Tuning a nanobody against a PqqD family protein

The surface this nanobody covered was mostly one face of a helix, together with a neighboring strand and the turn that follows it. It belongs to a PqqD family protein from an uncultured Eubacterium species. All structures and binding effects described here were computed, and none has been tested experimentally.

Target sequence: MKQTDGYLLRKVAEDYVLVPYGKRTEEVSQLITLSETAAFIYQCAGVADSLDDLVQMVCREYAADAAVVREDVCNVLTVLKTQGVLS

Starting nanobody: QVKLEESGGGLVQAGGSLRLSCAASGRTDSINVVGWFRQTPGKERELVAAINWGNGNTHYADSVKGRFTISRDNAKSTVYLQMNSLKPEDTAVYYCAALSLRKTYSYWGPGTQVTVSS

In silico complex, binder last:
């Protein structure tokens, strides 16, 4: 999985925002707000080798059940890919 | 809260077409994406197609590209999945889901059965 170039992840109050920069600002009119968990998944997706690897990273961070984590990760990835910030 | 209701499923011959509908009601202002997922017994639920609630951008699973089209009705809170050139391997329960990056939850419909006979 690969993060789309031209976004910066910023913490704003209790949430995170993907902020476009450079040439990306010409294509993007909406900011994307993420929960802390969704932002963590986004960051890990840039370095994970597979879905299973990503799920394991999330399980280690949150000490959570793998089946529940896998569903949440898949949902977040679906949104990120549809928003165009991940491929 | 968001309520989703699927319709349009049924039995169809291979090579045929079906159009699924997903009606959304309630508070939709937090939704990022509406997606169609499918599941066969003994397998994990898989993404079929998704549409960005705001700008209408779409994303498709490789297995359905060129055959399925996701769209949204501008006048209604309804998302459609047009399924053409159906194959027996498309047989599944199809679920509509509303997904948000800001919330840790998703809303799912009860599902609609699609059966493609050879």
């Amino acid at each position: 999985m690969k993060q789309t170039d031209g976004y910066l992840l910023r913490k704003v109050a209790e949430d995170y925002v993907l902020v476009p920069y450079g040439k990306r600002t010409e294509e993007v009119s909406q900011l994307i707000t993420l929960s802390e968990t969704a932002a963590f998944i986004y960051q890990c997706a840039g370095v994970a080798d597979s879905l299973d690897d990503l799920v394991q990273m999330v399980c280690r961070e949150y000490a959570a059940d793998a089946a529940v984590v896998r569903e949440d990760v898949c949902n977040v990835l679906t949104v990120l890919k549809t928003q165009g910030v991940l491929s | 809260q968001v309520k989703l209701e699927e319709s349009g499923g049924g039995l169809v011959q291979a090579g045929g077409s079906l159009r699924l509908s997903c009606a959304a009601s309630g508070r939709t202002d937090s939704i990022n994406v509406v997606g169609w997922f499918r599941q066969t017994p003994g397998k994990e639920r898989e993404l079929v197609a998704a549409i960005n609630w705001g700008n209408g951008n779409t994303h498709y699973a490789d297995s359905v590209k060129g055959r399925f089209t996701i769209s949204r009705d501008n006048a209604k809170s309804t998302v459609y999945l047009q399924m053409n050139s159906l194959k027996p391997e498309d047989t599944a329960v199809y679920y509509c889901a509303a997904l948000s990056l800001r919330k840790t939850y998703s809303y799912w419909g009860p599902g609609t059965q699609v059966t493609v006979s050879s």

Residues are numbered sequentially along each chain. Every mutation was made in the nanobody, on the current lead.

Round 1 tried Tyr105→Arg in CDR3, where the tyrosine had no stable contact with the target. The predicted interaction was reinforced, and the variant became the lead. Arginine made no stable contact either, so the contacts left the gain unexplained.

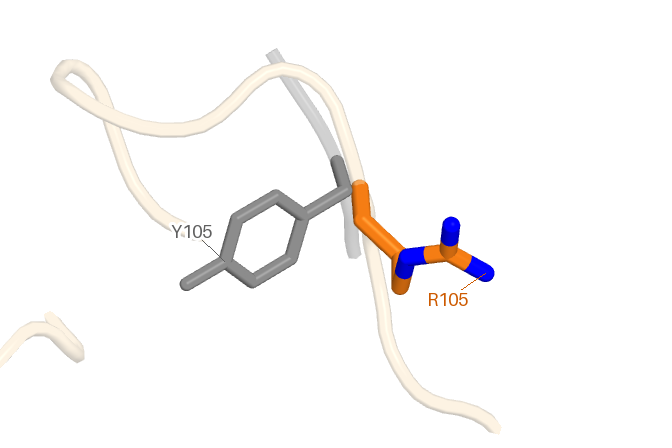
Tyr105→Arg, with the old side chain gray and the new one orange; target residues, blue in these close-ups, are too distant to appear. These views use one predicted model apiece and draw its polar contacts as dashes; the discussion ignores those that don't recur across predictions.

Round 2 tried Asn52→Tyr in CDR2, replacing a hydrogen bond partner of the target's Gln83. Of the two designs, the current lead was by far the better predicted binder. The variant had no reliable placement on the target, perhaps because the ring was too bulky for this polar spot.

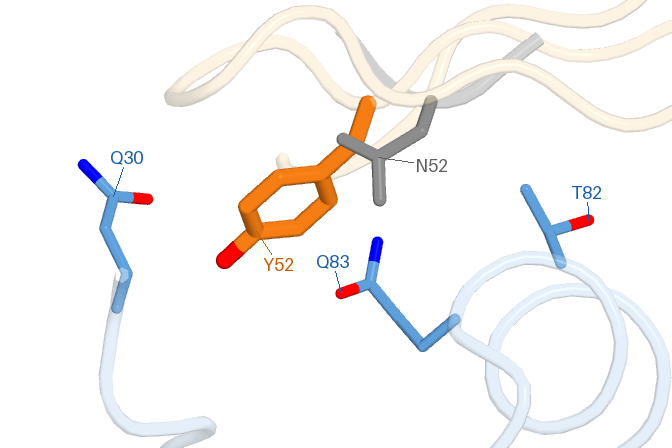
Asn52→Tyr beside target Gln30, Thr82 and Gln83.

Round 3 made Ser106→Gly in CDR3, where serine only grazed target Glu71 and Asn75. The modeled association seemed to improve, and the mutation was kept. Glycine merely brushed Asn75, but the binder's Phe37 now rested on target Thr78, and its Thr104 hydrogen-bonded to target Asp72. A more flexible backbone may have let the loop settle.

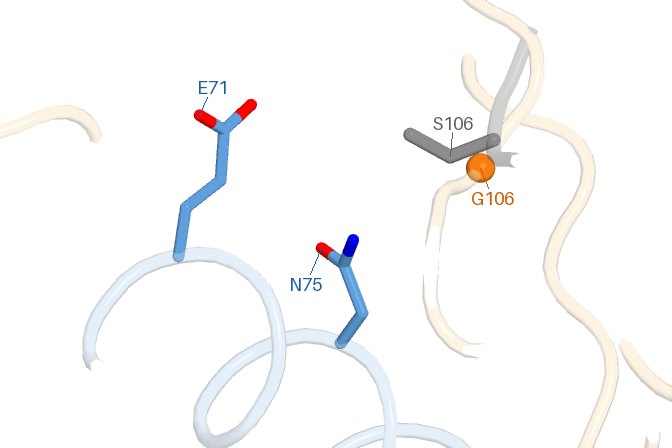
Ser106→Gly with target Glu71 and Asn75.

Round 4 tested Leu101→Phe in CDR3. The leucine nestled among target Leu34, Ala38, Val76, Val79 and Leu80, while its backbone hydrogen-bonded to target Ser35. In predicted binding, a large advantage went to the current lead. Phenylalanine touched target Ile32, Leu34, Val79 and Gln83 and lost the Ser35 bonds, suggesting that the ring did not fit the hydrophobic pocket and displaced the loop.

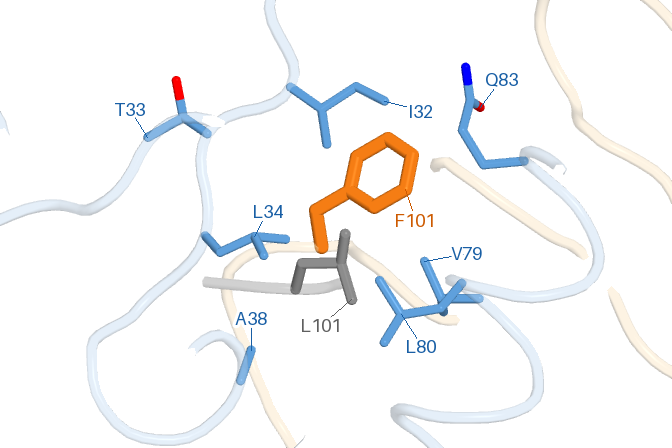
Leu101→Phe among target Ile32, Leu34, Ala38, Val79, Leu80 and Gln83.

Round 5 combined Leu101→Phe + Arg102→Asn, changing the pocket leucine and its neighbor, which formed a salt bridge with target Asp15 and leaned on target Thr33. The predicted interaction was badly undermined. The ring again lost the Ser35 bonds, and the neutral asparagine only skimmed Thr33 and Ser35. Since Phe101 alone was already so costly, the salt bridge's worth remained unclear.

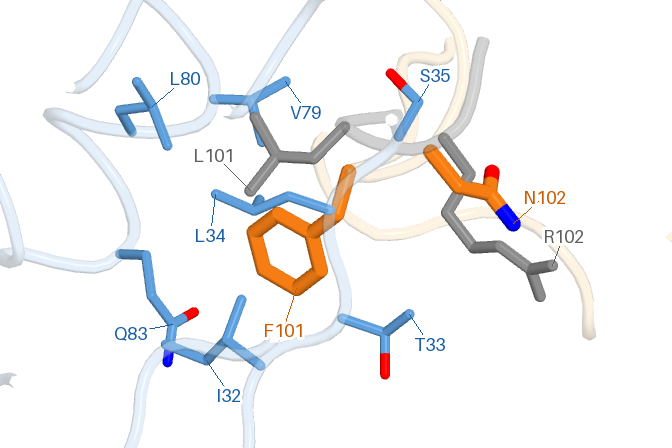
Leu101→Phe + Arg102→Asn near target Ile32, Thr33, Ser35, Val79 and Gln83.

Round 6 put Leu101→Glu into the same pocket. The current lead was predicted to be much the better binder. Glutamate kept only target Leu34 and Val79, without the Ser35 bonds. Burying a charge among hydrocarbon side chains was probably too expensive.

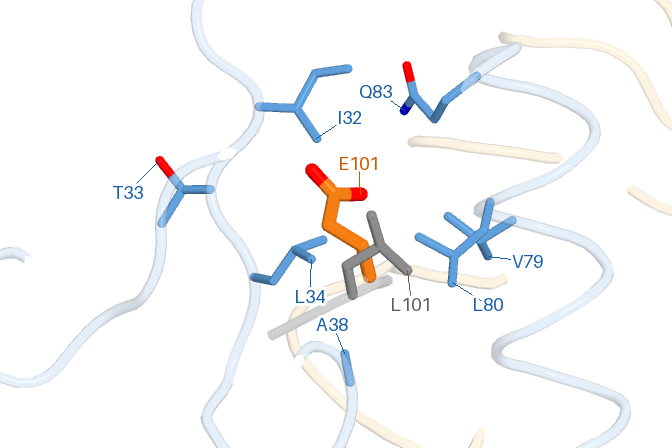
Leu101→Glu among target Leu34, Ala38, Val79 and Leu80.

Round 7 tried Thr104→Glu in CDR3. Threonine lay against target Thr37, Asp72 and Val76, hydrogen-bonding to Asp72 and, through its backbone, to Asn75. The computed association seemed to improve, giving a new lead. Glutamate gave up the Asp72 bond but kept the rest, adding hydrogen bonds to target Ser35 and the backbone of Ala38. These sit at the start of a helix, where exposed backbone NH groups tend to welcome a negative charge, which may explain the gain.

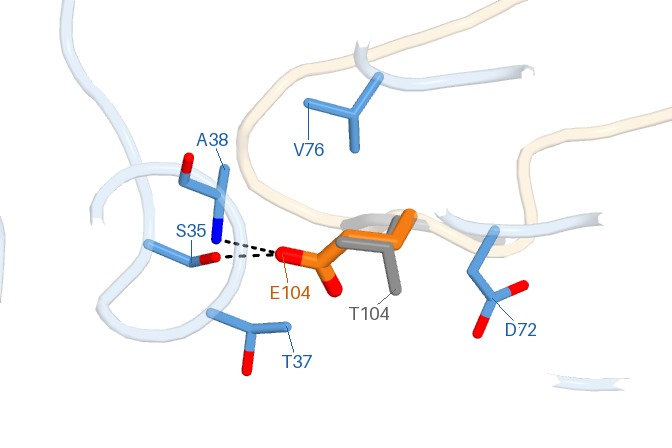
Thr104→Glu with target Ser35, Thr37, Ala38, Asp72 and Val76.

Round 8 made Asn55→His in CDR2, at a position with no lasting target contact. Predicted binding was about a tie, and the lead stayed unchanged. Histidine grazed target Gln30, the binder's His59 picked up target Lys81, and its Asn52 let go of target Gln83. Position 55 seemed too peripheral to matter much.

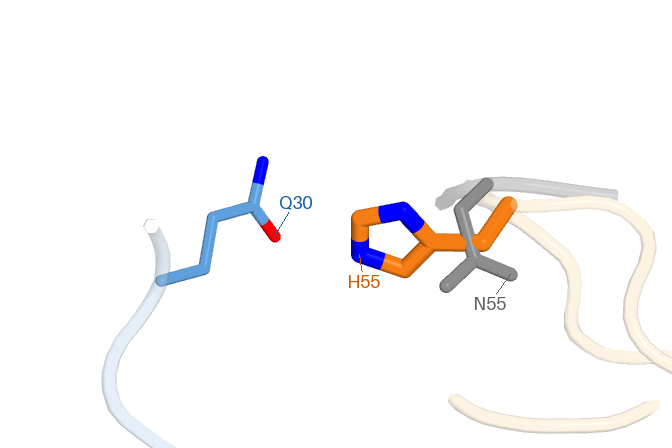
Asn55→His near target Gln30.

Round 9 paired Val33→Leu + Asn52→Asp. The CDR1 valine rested on target Val79 and Thr82, and the asparagine bonded to target Gln83. The predicted interaction was strengthened, and both mutations were carried forward. Leucine kept valine's partners and aspartate switched to target Gln30, while the binder's Leu101 lost touch with target Ala38. Fuller packing or the new hydrogen bond could have helped, but neither mutation was tested alone.

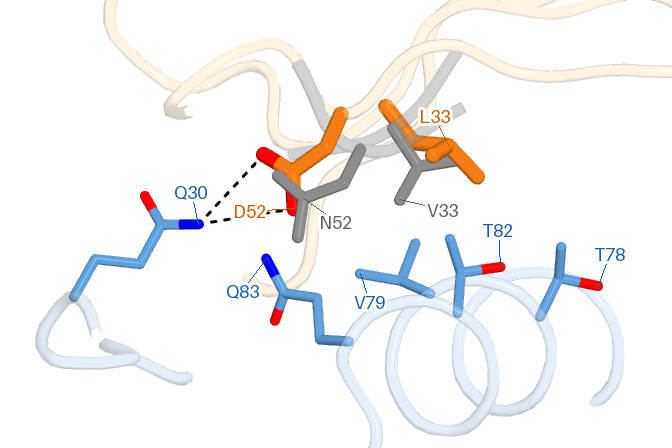
Val33→Leu + Asn52→Asp with target Gln30, Val79, Thr82 and Gln83.

Round 10 tried Asp52→Glu + Leu101→Phe, altering the partner of target Gln30 and the pocket leucine. The better predicted binder, by a wide margin, was the current lead. No dependable binding pose emerged. Phe101 could have accounted for the drop, so the longer acid could not be judged.

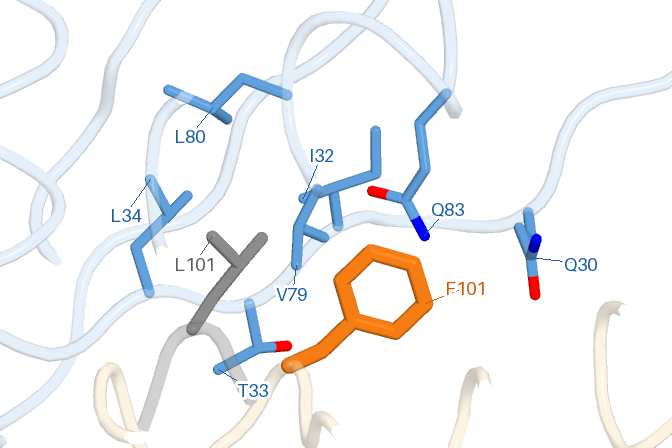
Leu101→Phe from this variant, overlaid on the earlier design's pose, near target Ile32, Leu34, Val79 and Gln83.

Round 11 combined Leu33→Ile + Leu101→Phe, changing the leucine on target Val79 and Thr82 along with the one in the pocket. The modeled association seemed to deteriorate sharply. Isoleucine held the same partners, whereas phenylalanine again moved toward target Ile32 and Gln83 and lost the Ser35 bonds, making it the likelier cause.

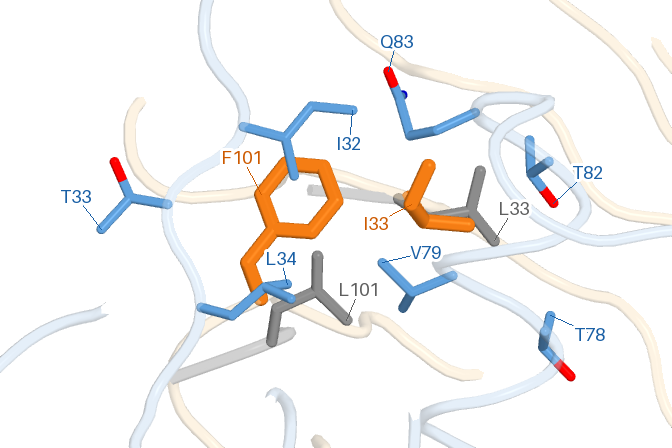
Leu33→Ile + Leu101→Phe with target Ile32, Val79, Thr82 and Gln83.

Round 12 tested Leu33→Phe at that contact with target Val79 and Thr82. The predicted advantage lay heavily with the current lead. The variant's placement was uncertain; a space that accepted valine and leucine may have been too tight for a ring.

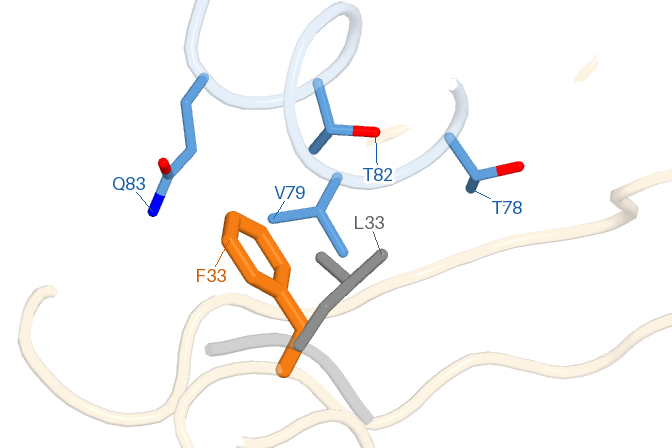
Leu33→Phe, overlaid on the earlier design's pose, by target Thr78, Val79, Thr82 and Gln83.

Round 13 tried Leu99→Tyr + Leu101→Phe, replacing the pocket leucine and another CDR3 leucine that lay across target Asn75, Thr78 and Val79. The computed interaction was severely weakened, with no trustworthy pose. The rings may have crowded the helix, though tyrosine's share could not be separated.

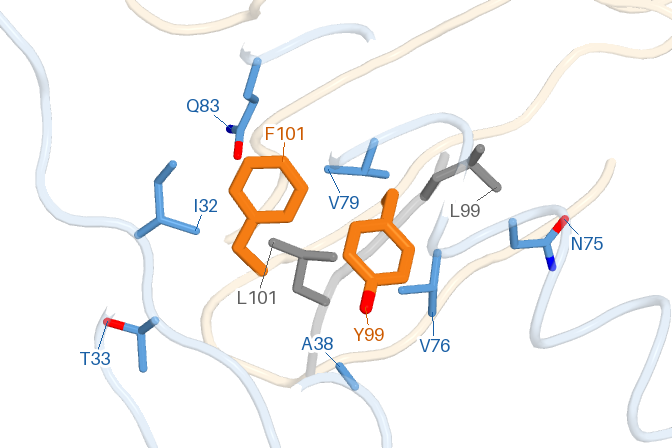
Leu99→Tyr + Leu101→Phe, overlaid on the earlier design's pose, near target Ile32, Asn75, Val76 and Val79.

Round 14 made Leu33→Ile + Leu99→Val, changing leucines that both touched target Val79. The current lead was expected to bind far better, and the variant could not be placed reliably. Ile33 had kept its contacts in round 11, hinting that valine was too short at 99, although the combination could have been responsible.

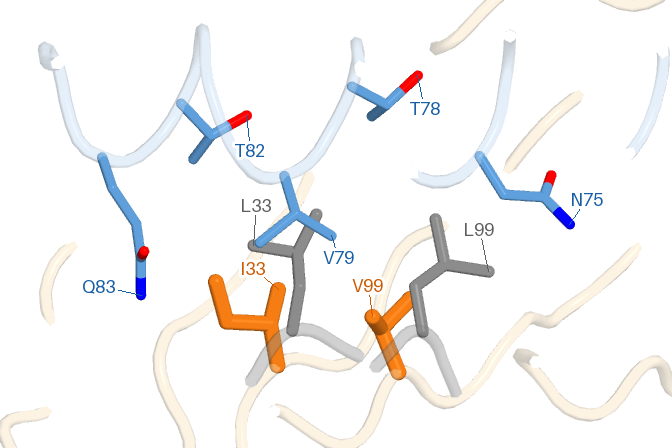
Leu33→Ile + Leu99→Val, overlaid on the earlier design's pose, with target Asn75, Thr78, Val79 and Thr82.

Round 15 tried Asp52→Gly, removing the side chain bonded to target Gln30. The predicted association seemed to deteriorate. Glycine made no stable contact, and a new backbone bond from the binder's Asn32 to target Gln83 apparently did not compensate. Together with round 2, this suggested that position 52 suited a compact polar side chain.

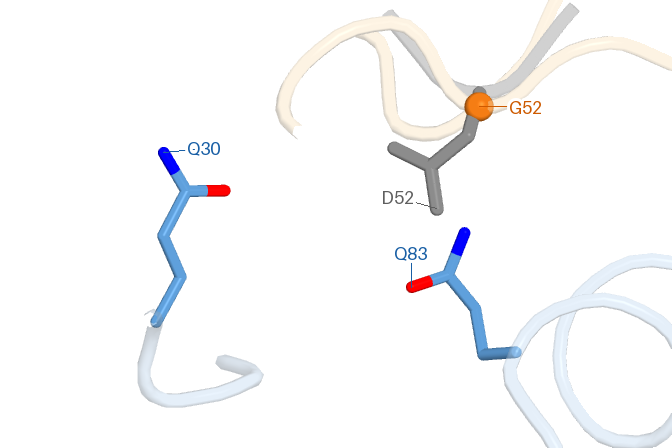
Asp52→Gly near target Gln30 and Gln83.

Round 16 tested Leu99→Gly, stripping the side chain that covered target Asn75, Thr78 and Val79. Predicted binding favored the current lead by a long way. The variant found no convincing pose, probably because it had lost central packing against the helix.

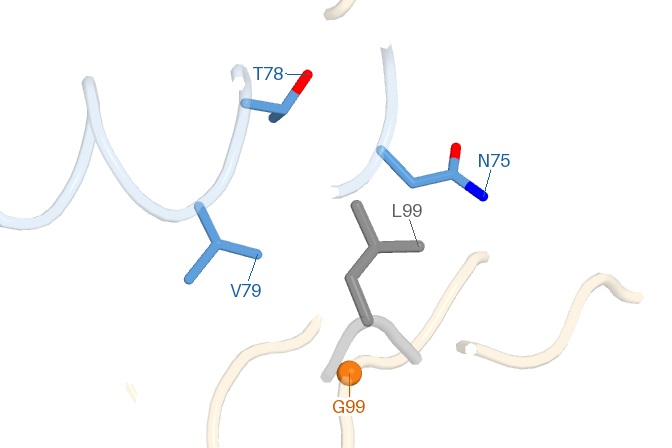
Leu99→Gly, overlaid on the earlier design's pose, beside target Asn75, Thr78 and Val79.

Round 17 tried Leu101→Met, where leucine touched target Leu34, Val76, Val79 and Leu80 and bonded to Ser35. The predicted interaction was weakened, though less than with phenylalanine or glutamate. Methionine preserved the Ser35 backbone bonds but traded Val76 for Ile32. Its flexible, unbranched chain seemed to enter the pocket without matching leucine's fit.

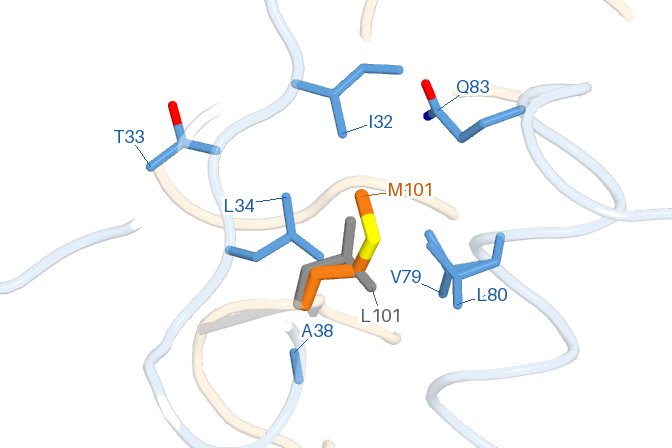
Leu101→Met among target Ile32, Leu34, Val79 and Leu80.

The best design was the lead from round 9, carrying Val33→Leu + Asn52→Asp + Thr104→Glu + Tyr105→Arg + Ser106→Gly. It was predicted to bind far better than the start, with a confidently modeled interface. Here Arg105 formed a salt bridge with target Asp72 and a backbone hydrogen bond to target Asn75, contacts absent when it was introduced.

Final nanobody: QVKLEESGGGLVQAGGSLRLSCAASGRTDSINLVGWFRQTPGKERELVAAIDWGNGNTHYADSVKGRFTISRDNAKSTVYLQMNSLKPEDTAVYYCAALSLRKERGYWGPGTQVTVSS

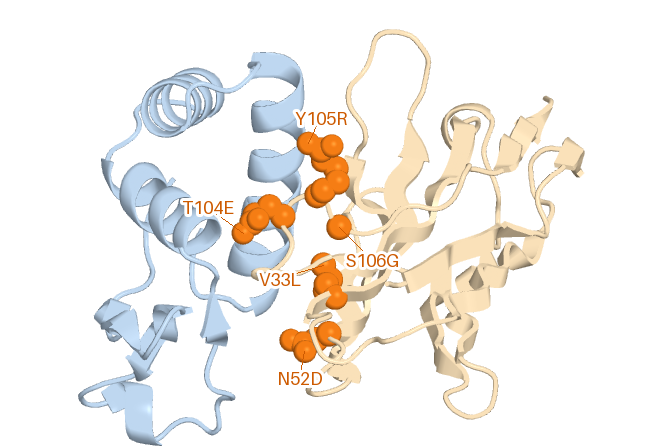
The final complex, with the target pale blue, the binder pale orange and the side chains that differ from the start as orange spheres.

For this target, the predictions favor a core of medium-sized aliphatic side chains around its Val79. Binder Leu101 fills the pocket lined by target Leu34, Val76 and Leu80 while its backbone pairs with Ser35, and binder Leu99 and Leu33 cover the helix from Asn75 to Thr82. Around that core, they favor a compact polar residue at binder position 52, glutamate at 104 reaching target Ser35 and Ala38, arginine at 105 near target Asp72, and glycine at 106. Salt bridges from binder Arg102 to target Asp15 and binder Glu44 to target Arg70 were also present, though neither was tested in isolation. The changes to avoid, by these predictions, are aromatic rings at binder positions 33, 52 and 101, a negative charge or even methionine at 101, and loss of the side chain at 52 or 99.